# Substitutions in a nanobody against BamE

The target is outer membrane protein assembly factor BamE from Cytophagales.

Target sequence: MSQKLYSILLILILFSCGKDLPKLEGMDLDKWKNDKNACLGDRKEMEAALQTEKTKLKGLSEMDIIKLLGKPDGNELSERNQKFYMYYINASPACSLADSSARKLILRFNAMGYAQLTSIE

Starting nanobody, numbered sequentially along its chain: QVQLQESGGGLVAAGGSLRLSCAASGNINGISAFGWYRQAPGKERELVASIGVFSMTSYADSVKGRFTISRDNAKNTVYLAMASLKPEDTAVYYCAASKKAGSTFVYTDEKDYDYWGQGTQVTVSS

The predicted pose of the binder on its target:
């Protein structure tokens, strides 16, 4: 292979640092990411689709989840370096018109950094 | 090792209020959840309230609307505010803590709790 072909392949490998992201049917991910803390109501409109599609999040890395759903609204770390991400679905306590029963998408990542458990609470 | 010390129990008239506290000490890093359990004489120990990841809470049906669990991470303390107390609330109340990832995010399964306090008596007179 020519040096130019190796260089192009190396650049493509570097820019393709993860596996292909799943398509979450019925979700507008730009609206999801823009609705931080769920204050705009767009995430709430996607809850039914998310209930169906959340199983596609299992096995994704933390980076893939962030690429797909954006920065989490909250995160926590347990013993053994297991991490939890939380995304509000309804208006969170941070919103001016907060919903007292705010529902949440919660992910738990295993010790290797892959999503192991997903739940809407 | 985590040590849990309950306080705030006592005798109270029906309709009254109490606030239980549970201070955690020792190797407290990584506590994922706290729970309050109670055991009346001759009965099995039961979950009263739990506070899990992201401060999500769960309550026994018998205490909903009357009891509130909360935690103060700066003081490593969990609280149980008990209002509108009834004679059937009479029990020894136990604080519990978990460092596990839990079977649920609200930690309602007793097997998820590794550490237990010695208990504090709450007695509600009629």
């Amino acid at each position: 292979m020519s040096q130019k072909l190796y260089s192009i392949l190396l650049i493509l490998i570097l820019f393709s640092c993860g596996k292909d992201l799943p398509k979450l049917e019925g979700m507008d991910l730009d609206k999801w990411k823009n609705d931080k803390n769920a204050c705009l109501g767009d995430r709430k409109e996607m809850e039914a689709a998310l209930q169906t599609e959340k199983t596609k999040l299992k096995g994704l890395s933390e980076m893939d989840i962030i690429k797909l759903l954006g920065k989490p609204d909250g995160n926590e770390l347990s013993e053994r370096n297991q991490k939890f991400y939380m995304y509000y679905i309804n208006a969170s306590p941070a919103c001016s018109l907060a919903d007292s029963s705010a529902r949440k998408l919660i992910l738990r990542f295993n010790a290797m950094g892959y999503a192991q458990l997903t739940s809407i609470e | 090792q985590v040590q849990l010390q309950e306080s705030g129990g006592g005798l109270v008239a029906a309709g009254g209020s109490l606030r239980l506290s549970c201070a955690a000490s020792g190797n407290i890093n990584g506590i994922s959840a706290f729970g309050w359990y109670r055991q009346a004489p001759g009965k099995e120990r039961e979950l009263v309230a739990s506070i899990g990841v992201f401060s999500m809470t769960s309550y026994a049906d018998s205490v909903k609307g009357r009891f509130t669990i909360s935690r103060d991470n700066a003081k490593n303390t969990v609280y149980l505010a008990m209002a509108s107390l009834k004679p059937e609330d009479t029990a020894v109340y136990y604080c519990a803590a978990s460092k596990k990832a839990g079977s649920t995010f609200v930690y309602t399964d007793e097997k998820d709790y590794d550490y237990w306090g010695q208990g504090t008596q709450v007695t509600v007179s009629s």

Every structure and binding outcome described here comes from computational prediction rather than measurement.

## Candidate 1

Q: How does F54L+G102F affect predicted binding strength? In the starting parent, CDR2's Phe54 lies against target Gly74, Asn75, Glu76, Phe84, Tyr85, Met86 and Ile106, with a backbone hydrogen bond to Glu76. The backbone of CDR3's Gly102 bonds to target Arg108.

A: Predicted binding strength decreases. The candidate cannot be placed reliably on BamE. Leucine may cover the patch less well than a ring, or the added bulk at 102 may interfere.

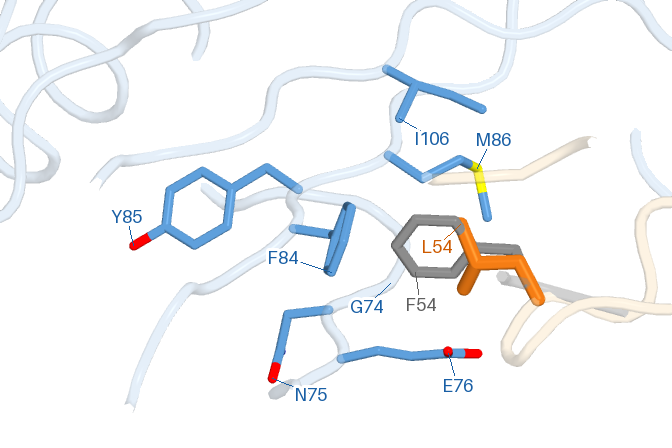
F54L, laid onto the parent's pose, with the old side chain gray, the new one orange and target residues including Glu76, Phe84 and Met86 blue. The close-ups each come from a single predicted structure, whose polar contacts are dashed; some don't hold up in repeat predictions, and the text doesn't count them.

## Candidate 2

Q: Does S32Q+V53I+M56K weaken or strengthen modelled binding? CDR1's Ser32 grazes target Ser78, binder Val53 meets target Phe84, and binder Met56 rests on target Lys104, Ile106 and Glu121.

A: It weakens predicted binding, and no dependable pose emerges. A lysine at 56 might be repelled by target Lys104, though the other substitutions could also matter.

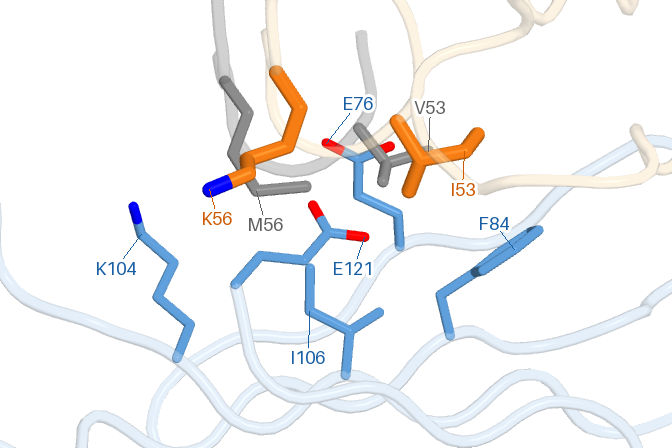
M56K+V53I with target Glu76, Phe84, Lys104, Ile106 and Glu121.

## Candidate 3

Q: What's the likely effect of V53Y+G102A+F105W? Binder Val53 touches target Phe84, and binder Gly102 bonds to target Arg108. CDR3's Phe105 spans target Phe84, Ile106, Arg108, Leu117, Ser119 and Glu121.

A: A loss in binding is predicted, with the nanobody's placement uncertain. Every substitution adds bulk, so crowding is plausible.

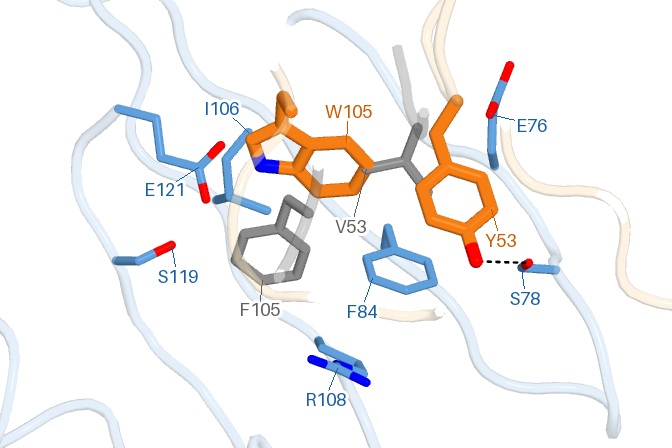
F105W+V53Y with target residues including Phe84, Ile106 and Arg108.

## Candidate 4

Q: Which is predicted to bind more tightly, S32K+A101V+F105L or the parent? Binder Ser32 skims target Ser78, binder Ala101 meets target Arg108 through packing and a backbone hydrogen bond, and binder Phe105 covers the patch around target Phe84 and Ile106.

A: The candidate, by a large predicted margin, and it becomes the parent. The pose shifts. Binder Lys32 forms a salt bridge with target Glu76, while binder Leu105 sits on target Phe84 and Ile106. Binder Val101 lies along target Glu76, Leu77 and Ser78 and bonds backbone to backbone with Glu79.

Elsewhere, binder Val53 moves from target Phe84 to Glu76, binder Lys100 reaches target Glu79, and binder Ser103's backbone bonds to target Arg108. Binder Phe54 loses target Tyr85 and its bond to Glu76. Charge pairing and a closer fit along the strand probably help, but no single substitution can be credited.

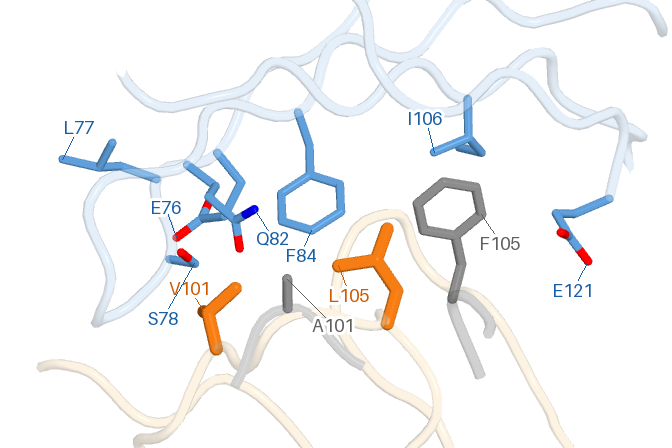
F105L+A101V with target residues including Glu76, Leu77, Phe84 and Ile106.

## Candidate 5

Q: Which direction does computed binding move with K32R+F54H? Binder Lys32 pairs with target Glu76, and binder Phe54 covers target Gly74, Asn75, Glu76, Phe84, Met86 and Ile106.

A: Sharply downward in the prediction, with no trustworthy pose. Arginine keeps the positive charge, so suspicion falls more on polar histidine facing a partly hydrophobic patch.

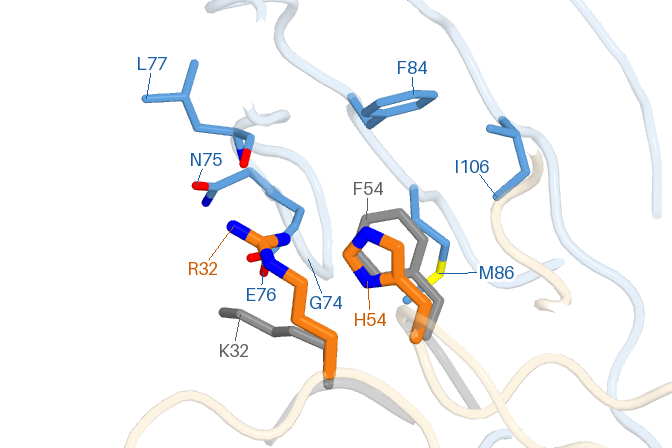
F54H+K32R, laid onto the parent's pose, with target Glu76, Phe84 and Met86.

## Candidate 6

Q: Is M56I+V101A+T104S expected to strengthen the nanobody's hold? Binder Met56 contacts target Lys104, Ile106 and Glu121, binder Val101 follows target Glu76 through Glu79, and binder Thr104 brushes target Phe84.

A: No, predicted binding gets much weaker. Binder Ile56 keeps only target Ile106, and binder Ser104 has no stable partner. Binder Ala101 touches target Ser78 and Glu79 without the backbone bond. The contacts of binder Lys100 and Ser103 disappear, and binder Asp112 nears the similarly charged target Glu79. Thinner packing and repulsion may both contribute.

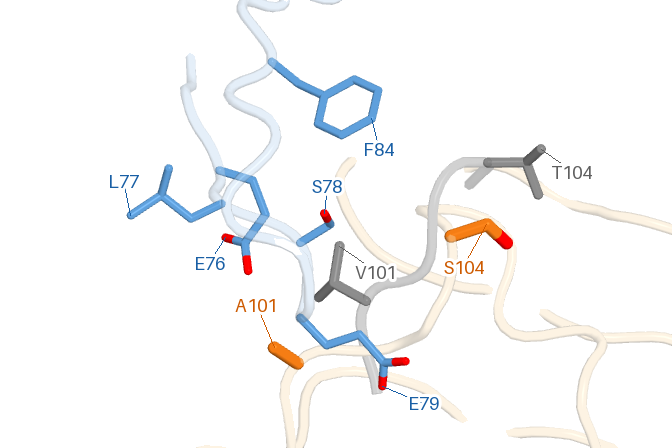
V101A+T104S with target Glu76 through Glu79 and Phe84.

## Candidate 7

Q: What impact does F54P+G102P have on predicted binding strength? Binder Phe54 covers the patch around target Met86, while binder Gly102 only skims target Ser78 and Phe84.

A: Computed binding strength decreases greatly, and the pose is unresolved. Proline at 54 removes the aromatic surface and constrains the backbone, a plausible cause that this pair does not isolate.

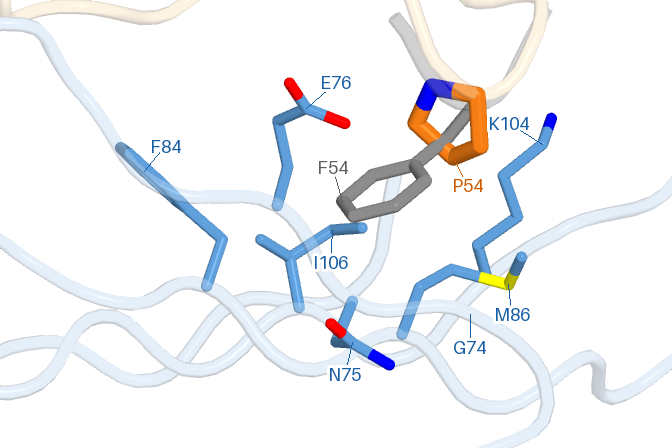
F54P, laid onto the parent's pose, with target Phe84, Met86 and Ile106.

## Candidate 8

Q: Does V53I+S103D+L105D weaken or strengthen predicted binding? Binder Val53 leans on target Glu76, binder Ser103's backbone bonds to target Arg108, and binder Leu105 covers target Phe84 and Ile106.

A: It greatly weakens modelled binding. Binder Ile53 adds target Phe84, and binder Asp103 keeps the backbone bond while gaining a salt bridge to target Arg80. However, binder Asp105 scarcely reaches leucine's partners, and binder Lys100 leaves target Glu79. Placing a charge against hydrophobic side chains probably outweighs the gains.

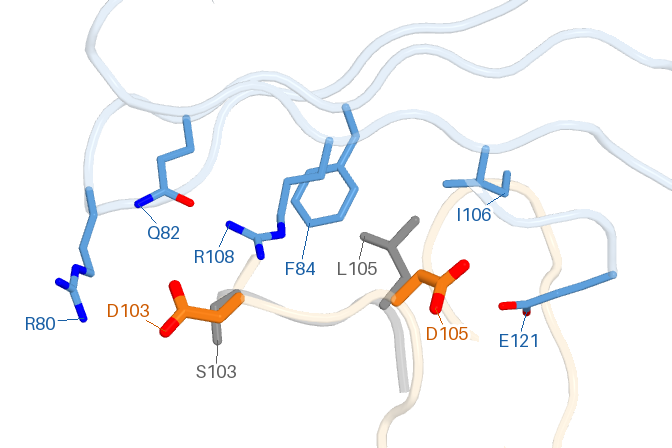
S103D+L105D with target residues including Arg80, Phe84, Ile106 and Arg108.

## Candidate 9

Q: What's the likely effect of F54H+L105I? Binder Phe54 and Leu105 both press against target Phe84 and Ile106, with the ring also reaching target Gly74 through Glu76 and Met86.

A: A large loss in binding is expected. No reliable arrangement appears, as with the earlier histidine at 54, which suggests that this smaller, polar ring replaces phenylalanine poorly.

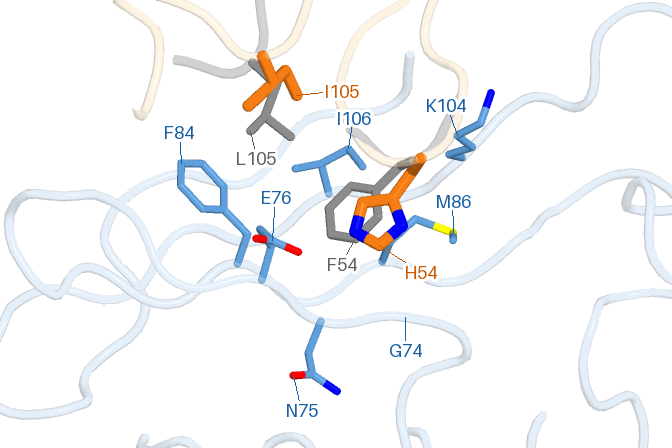
F54H+L105I, laid onto the parent's pose, with target Phe84, Met86 and Ile106.

## Candidate 10

Q: Which is expected to bind more tightly, V53Y+V101R+S103Y or the parent? Binder Val53 touches target Glu76, binder Val101 follows target Glu76 through Glu79, and binder Ser103 bonds to target Arg108.

A: The parent, by a wide computed margin. Binder Tyr53 adds a hydrogen bond to target Leu77's backbone, and binder Tyr103 trades target Arg108 for Arg80. Binder Arg101 lies along target Leu77 through Glu79, but the backbone bond to Glu79 passes to binder Gly102, and binder Lys100 loses contact. The larger side chains may displace CDR3.

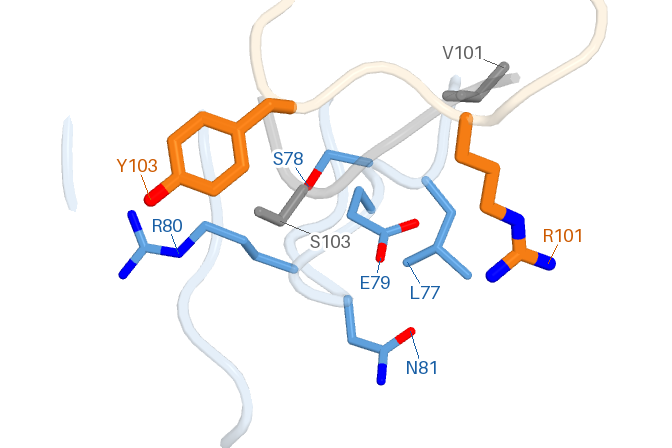
V101R+S103Y, with the parent laid onto the new pose, beside target Leu77 through Asn81.

## Candidate 11

Q: Which direction does modelled binding move with K100N+L105I? Binder Lys100 rests against target Glu79, and binder Leu105 against target Phe84 and Ile106.

A: Downward, according to the prediction. Both replacements keep the same partners, so the contacts do not explain the decline. Losing a positive charge near target Glu79 is one possibility.

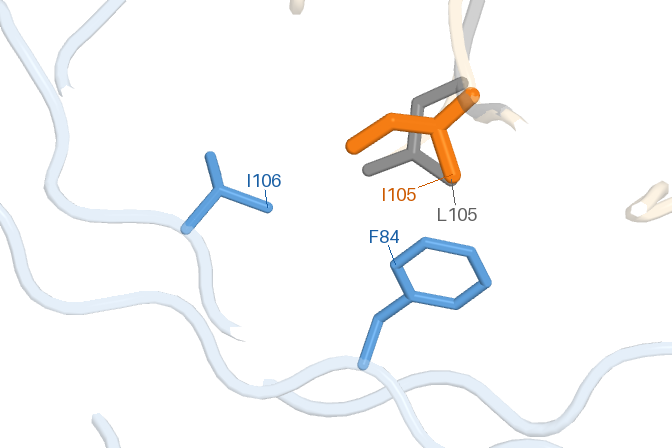
L105I with target Phe84 and Ile106.

## Candidate 12

Q: Is S55E+V101Y predicted to strengthen the hold on BamE? Binder Ser55 grazes target Lys104, while binder Val101 fits against target Glu76 through Ser78 and bonds to Glu79's backbone.

A: No, modelled binding gets weaker. Binder Glu55 hydrogen-bonds to target Tyr88, binder Phe54 gains target Lys104, and binder Tyr101 covers target Leu77 through Glu79. Yet the backbone bond moves to binder Gly102, binder Lys100 and Ser103 lose their contacts, and binder Asp112 approaches target Glu79. This CDR3 rearrangement may cost more than CDR2 gains.

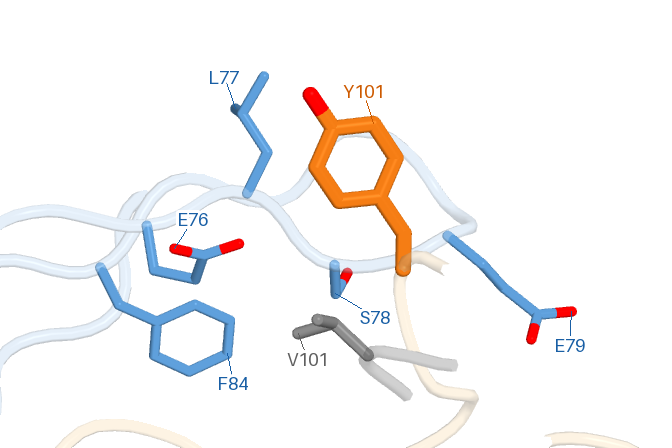
V101Y with target Glu76 through Glu79 and Phe84.

## Candidate 13

Q: How does G102R+S103F+L105I affect computed binding strength? Binder Gly102 brushes target Ser78 and Phe84, binder Ser103 bonds to target Arg108, and binder Leu105 meets target Phe84 and Ile106.

A: Predicted binding strength decreases steeply. Binder Arg102's backbone bonds to target Ser78, and binder Ile105 keeps leucine's partners. Binder Phe103 spreads over target Glu79, Arg80 and Gln82, its backbone bonding to Glu79. That glutamate loses binder Lys100 and its backbone pairing with binder Val101, which the new contacts apparently cannot replace.

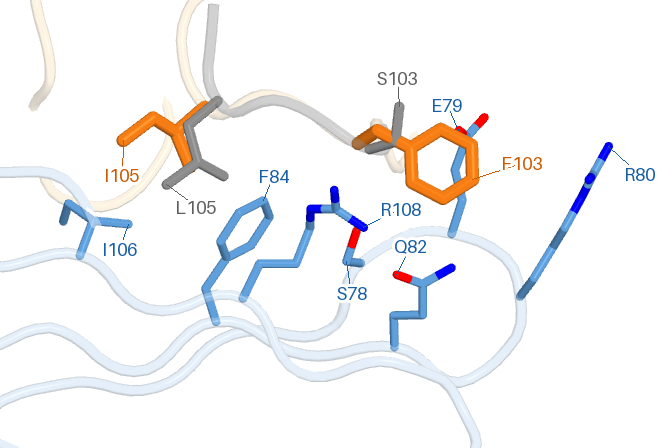
S103F+L105I with target residues including Glu79, Arg80, Gln82 and Phe84.

## Candidate 14

Q: Does F54P+V101M weaken or strengthen predicted binding? Binder Phe54 occupies the patch around target Phe84 and Met86, and binder Val101 runs beside target Glu76 through Glu79.

A: It severely weakens computed binding, leaving no credible pose. Disturbing both well-packed positions is a likely cause, though their shares cannot be separated.

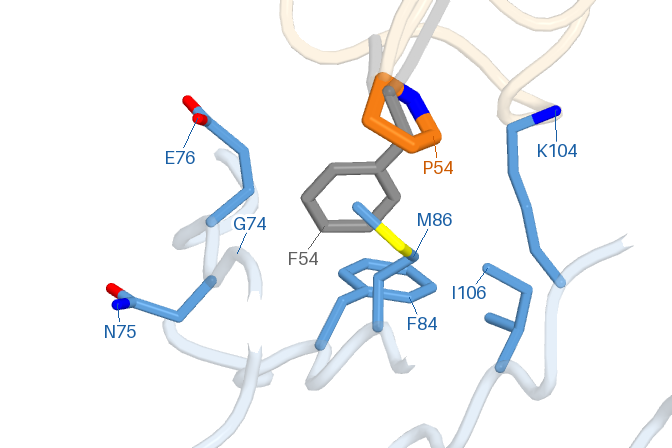
F54P, laid onto the parent's pose, with target Glu76, Phe84 and Met86.

## Candidate 15

Q: What's the likely effect of S55R+V101S? Binder Ser55 hardly reaches target Lys104, whereas binder Val101 nestles against target Glu76 through Ser78 and pairs with Glu79's backbone.

A: A large loss is predicted. Binder Arg55 meets target Pro93, and binder Ser101 bonds to target Leu77's backbone while touching Ser78 and Glu79. Again binder Gly102 takes over the backbone pairing, binder Lys100 and Ser103 lose their partners, and binder Asp112 nears target Glu79. Valine's branched, nonpolar shape may be what keeps this loop aligned.

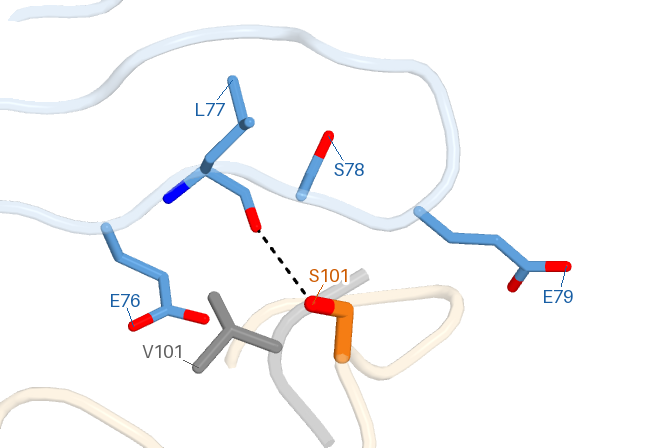
V101S, with the parent laid onto the new pose, beside target Glu76 through Glu79.

## Candidate 16

Q: Which has the tighter modelled hold on BamE, M56L+G102P or the parent? Binder Met56 lies on target Lys104, Ile106 and Glu121, and binder Gly102 skims target Ser78 and Phe84.

A: The candidate is predicted to bind more tightly and becomes the parent. Binder Leu56 keeps only target Glu121, and binder Pro102 just grazes target Ser78. Binder Ser55 gains target Ser100, while binder Ser103 exchanges its bond to target Arg108 for one to Gln82.

The contacts alone do not clearly explain the gain, although proline may stiffen CDR3 in a suitable shape. Its acceptance here points toward F54P as the main problem in candidate 7.

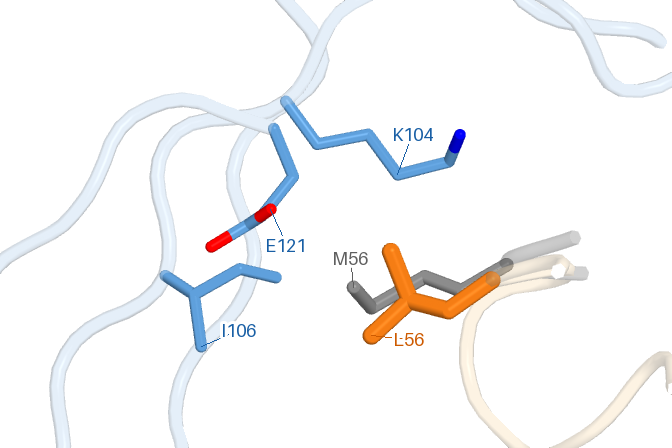
M56L with target Lys104, Ile106 and Glu121.

## Candidate 17

Q: Which direction does computed binding move with F54T+S103Y? Binder Phe54 still covers the patch around target Phe84 and Met86, and binder Ser103 hydrogen-bonds to target Gln82.

A: Far downward in the prediction, and the placement becomes uncertain. Threonine is probably too small and polar to replace the ring, and tyrosine may also disturb CDR3.

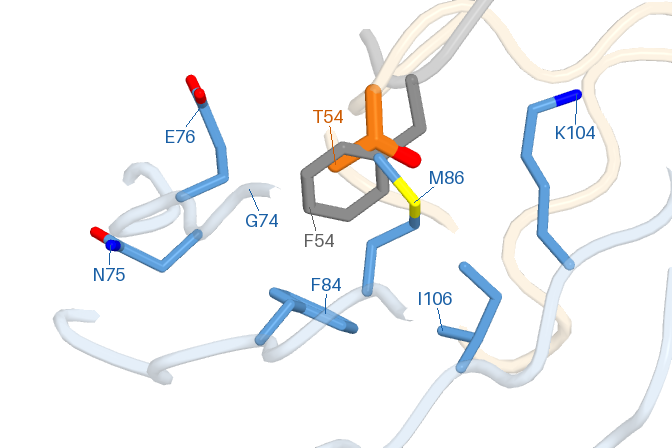
F54T with target residues including Glu76, Phe84, Met86 and Ile106.

## Candidate 18

Q: Is K32N+S103L expected to strengthen the nanobody's grip? Binder Lys32 forms the salt bridge with target Glu76, and binder Ser103 bonds to target Gln82.

A: No, predicted binding gets far weaker. Binder Asn32 only brushes target Glu76, and binder Leu103 rests on target Arg80 and Gln82 without the hydrogen bond. Binder Val101 trades target Leu77 for Glu76, and binder Ser55 leaves target Ser100. Losing both polar links is the probable cause.

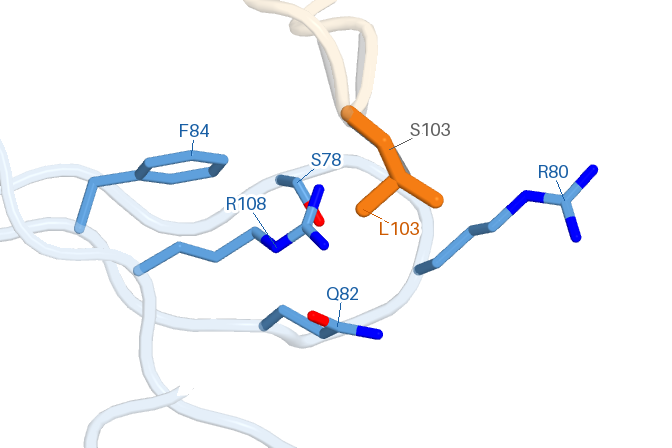
S103L with target residues including Arg80, Gln82 and Arg108.

## What BamE wants from a binder

The best design is candidate 16, which carries S32K+M56L+A101V+G102P+F105L. It has a confidently modelled interface and is predicted to bind far better than the start.

Final sequence: QVQLQESGGGLVAAGGSLRLSCAASGNINGIKAFGWYRQAPGKERELVASIGVFSLTSYADSVKGRFTISRDNAKNTVYLAMASLKPEDTAVYYCAASKKVPSTLVYTDEKDYDYWGQGTQVTVSS

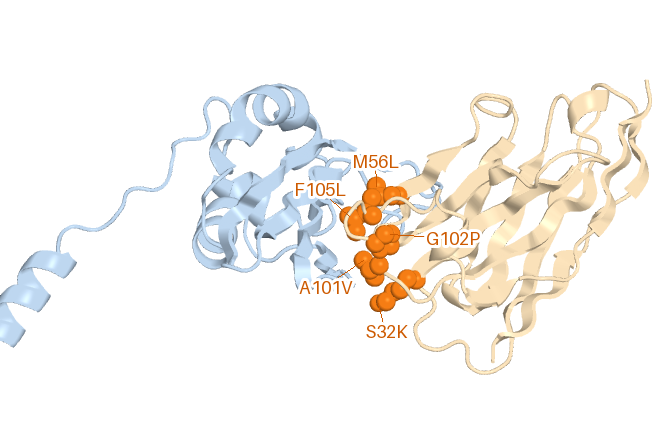
The final complex, with BamE pale blue, the nanobody pale orange and side chains that differ from the start as orange spheres.

The predictions favor phenylalanine at binder position 54, spread across target Gly74 through Glu76, Phe84, Met86 and Ile106. Every candidate replacing it lacks a reliable pose. They also favor lysine at 32 opposite target Glu76, with binder Val53 against the same glutamate.

In CDR3, they favor valine at 101, which fits target Leu77 and Ser78 and pairs with Glu79's backbone. A small, polar serine at 103 suits target Gln82, and a nonpolar leucine at 105 suits target Phe84. Binder Leu56 and Pro102 are favored as a pair.

The predictions argue against smaller or bulkier residues at 101, large side chains at 103, a negative charge at 105, and shifts that bring binder Asp112 toward target Glu79. Because the substitutions always come in combination, each preference remains an inference. Overall, added contacts tend not to improve predicted binding when they disrupt CDR3's alignment along the target.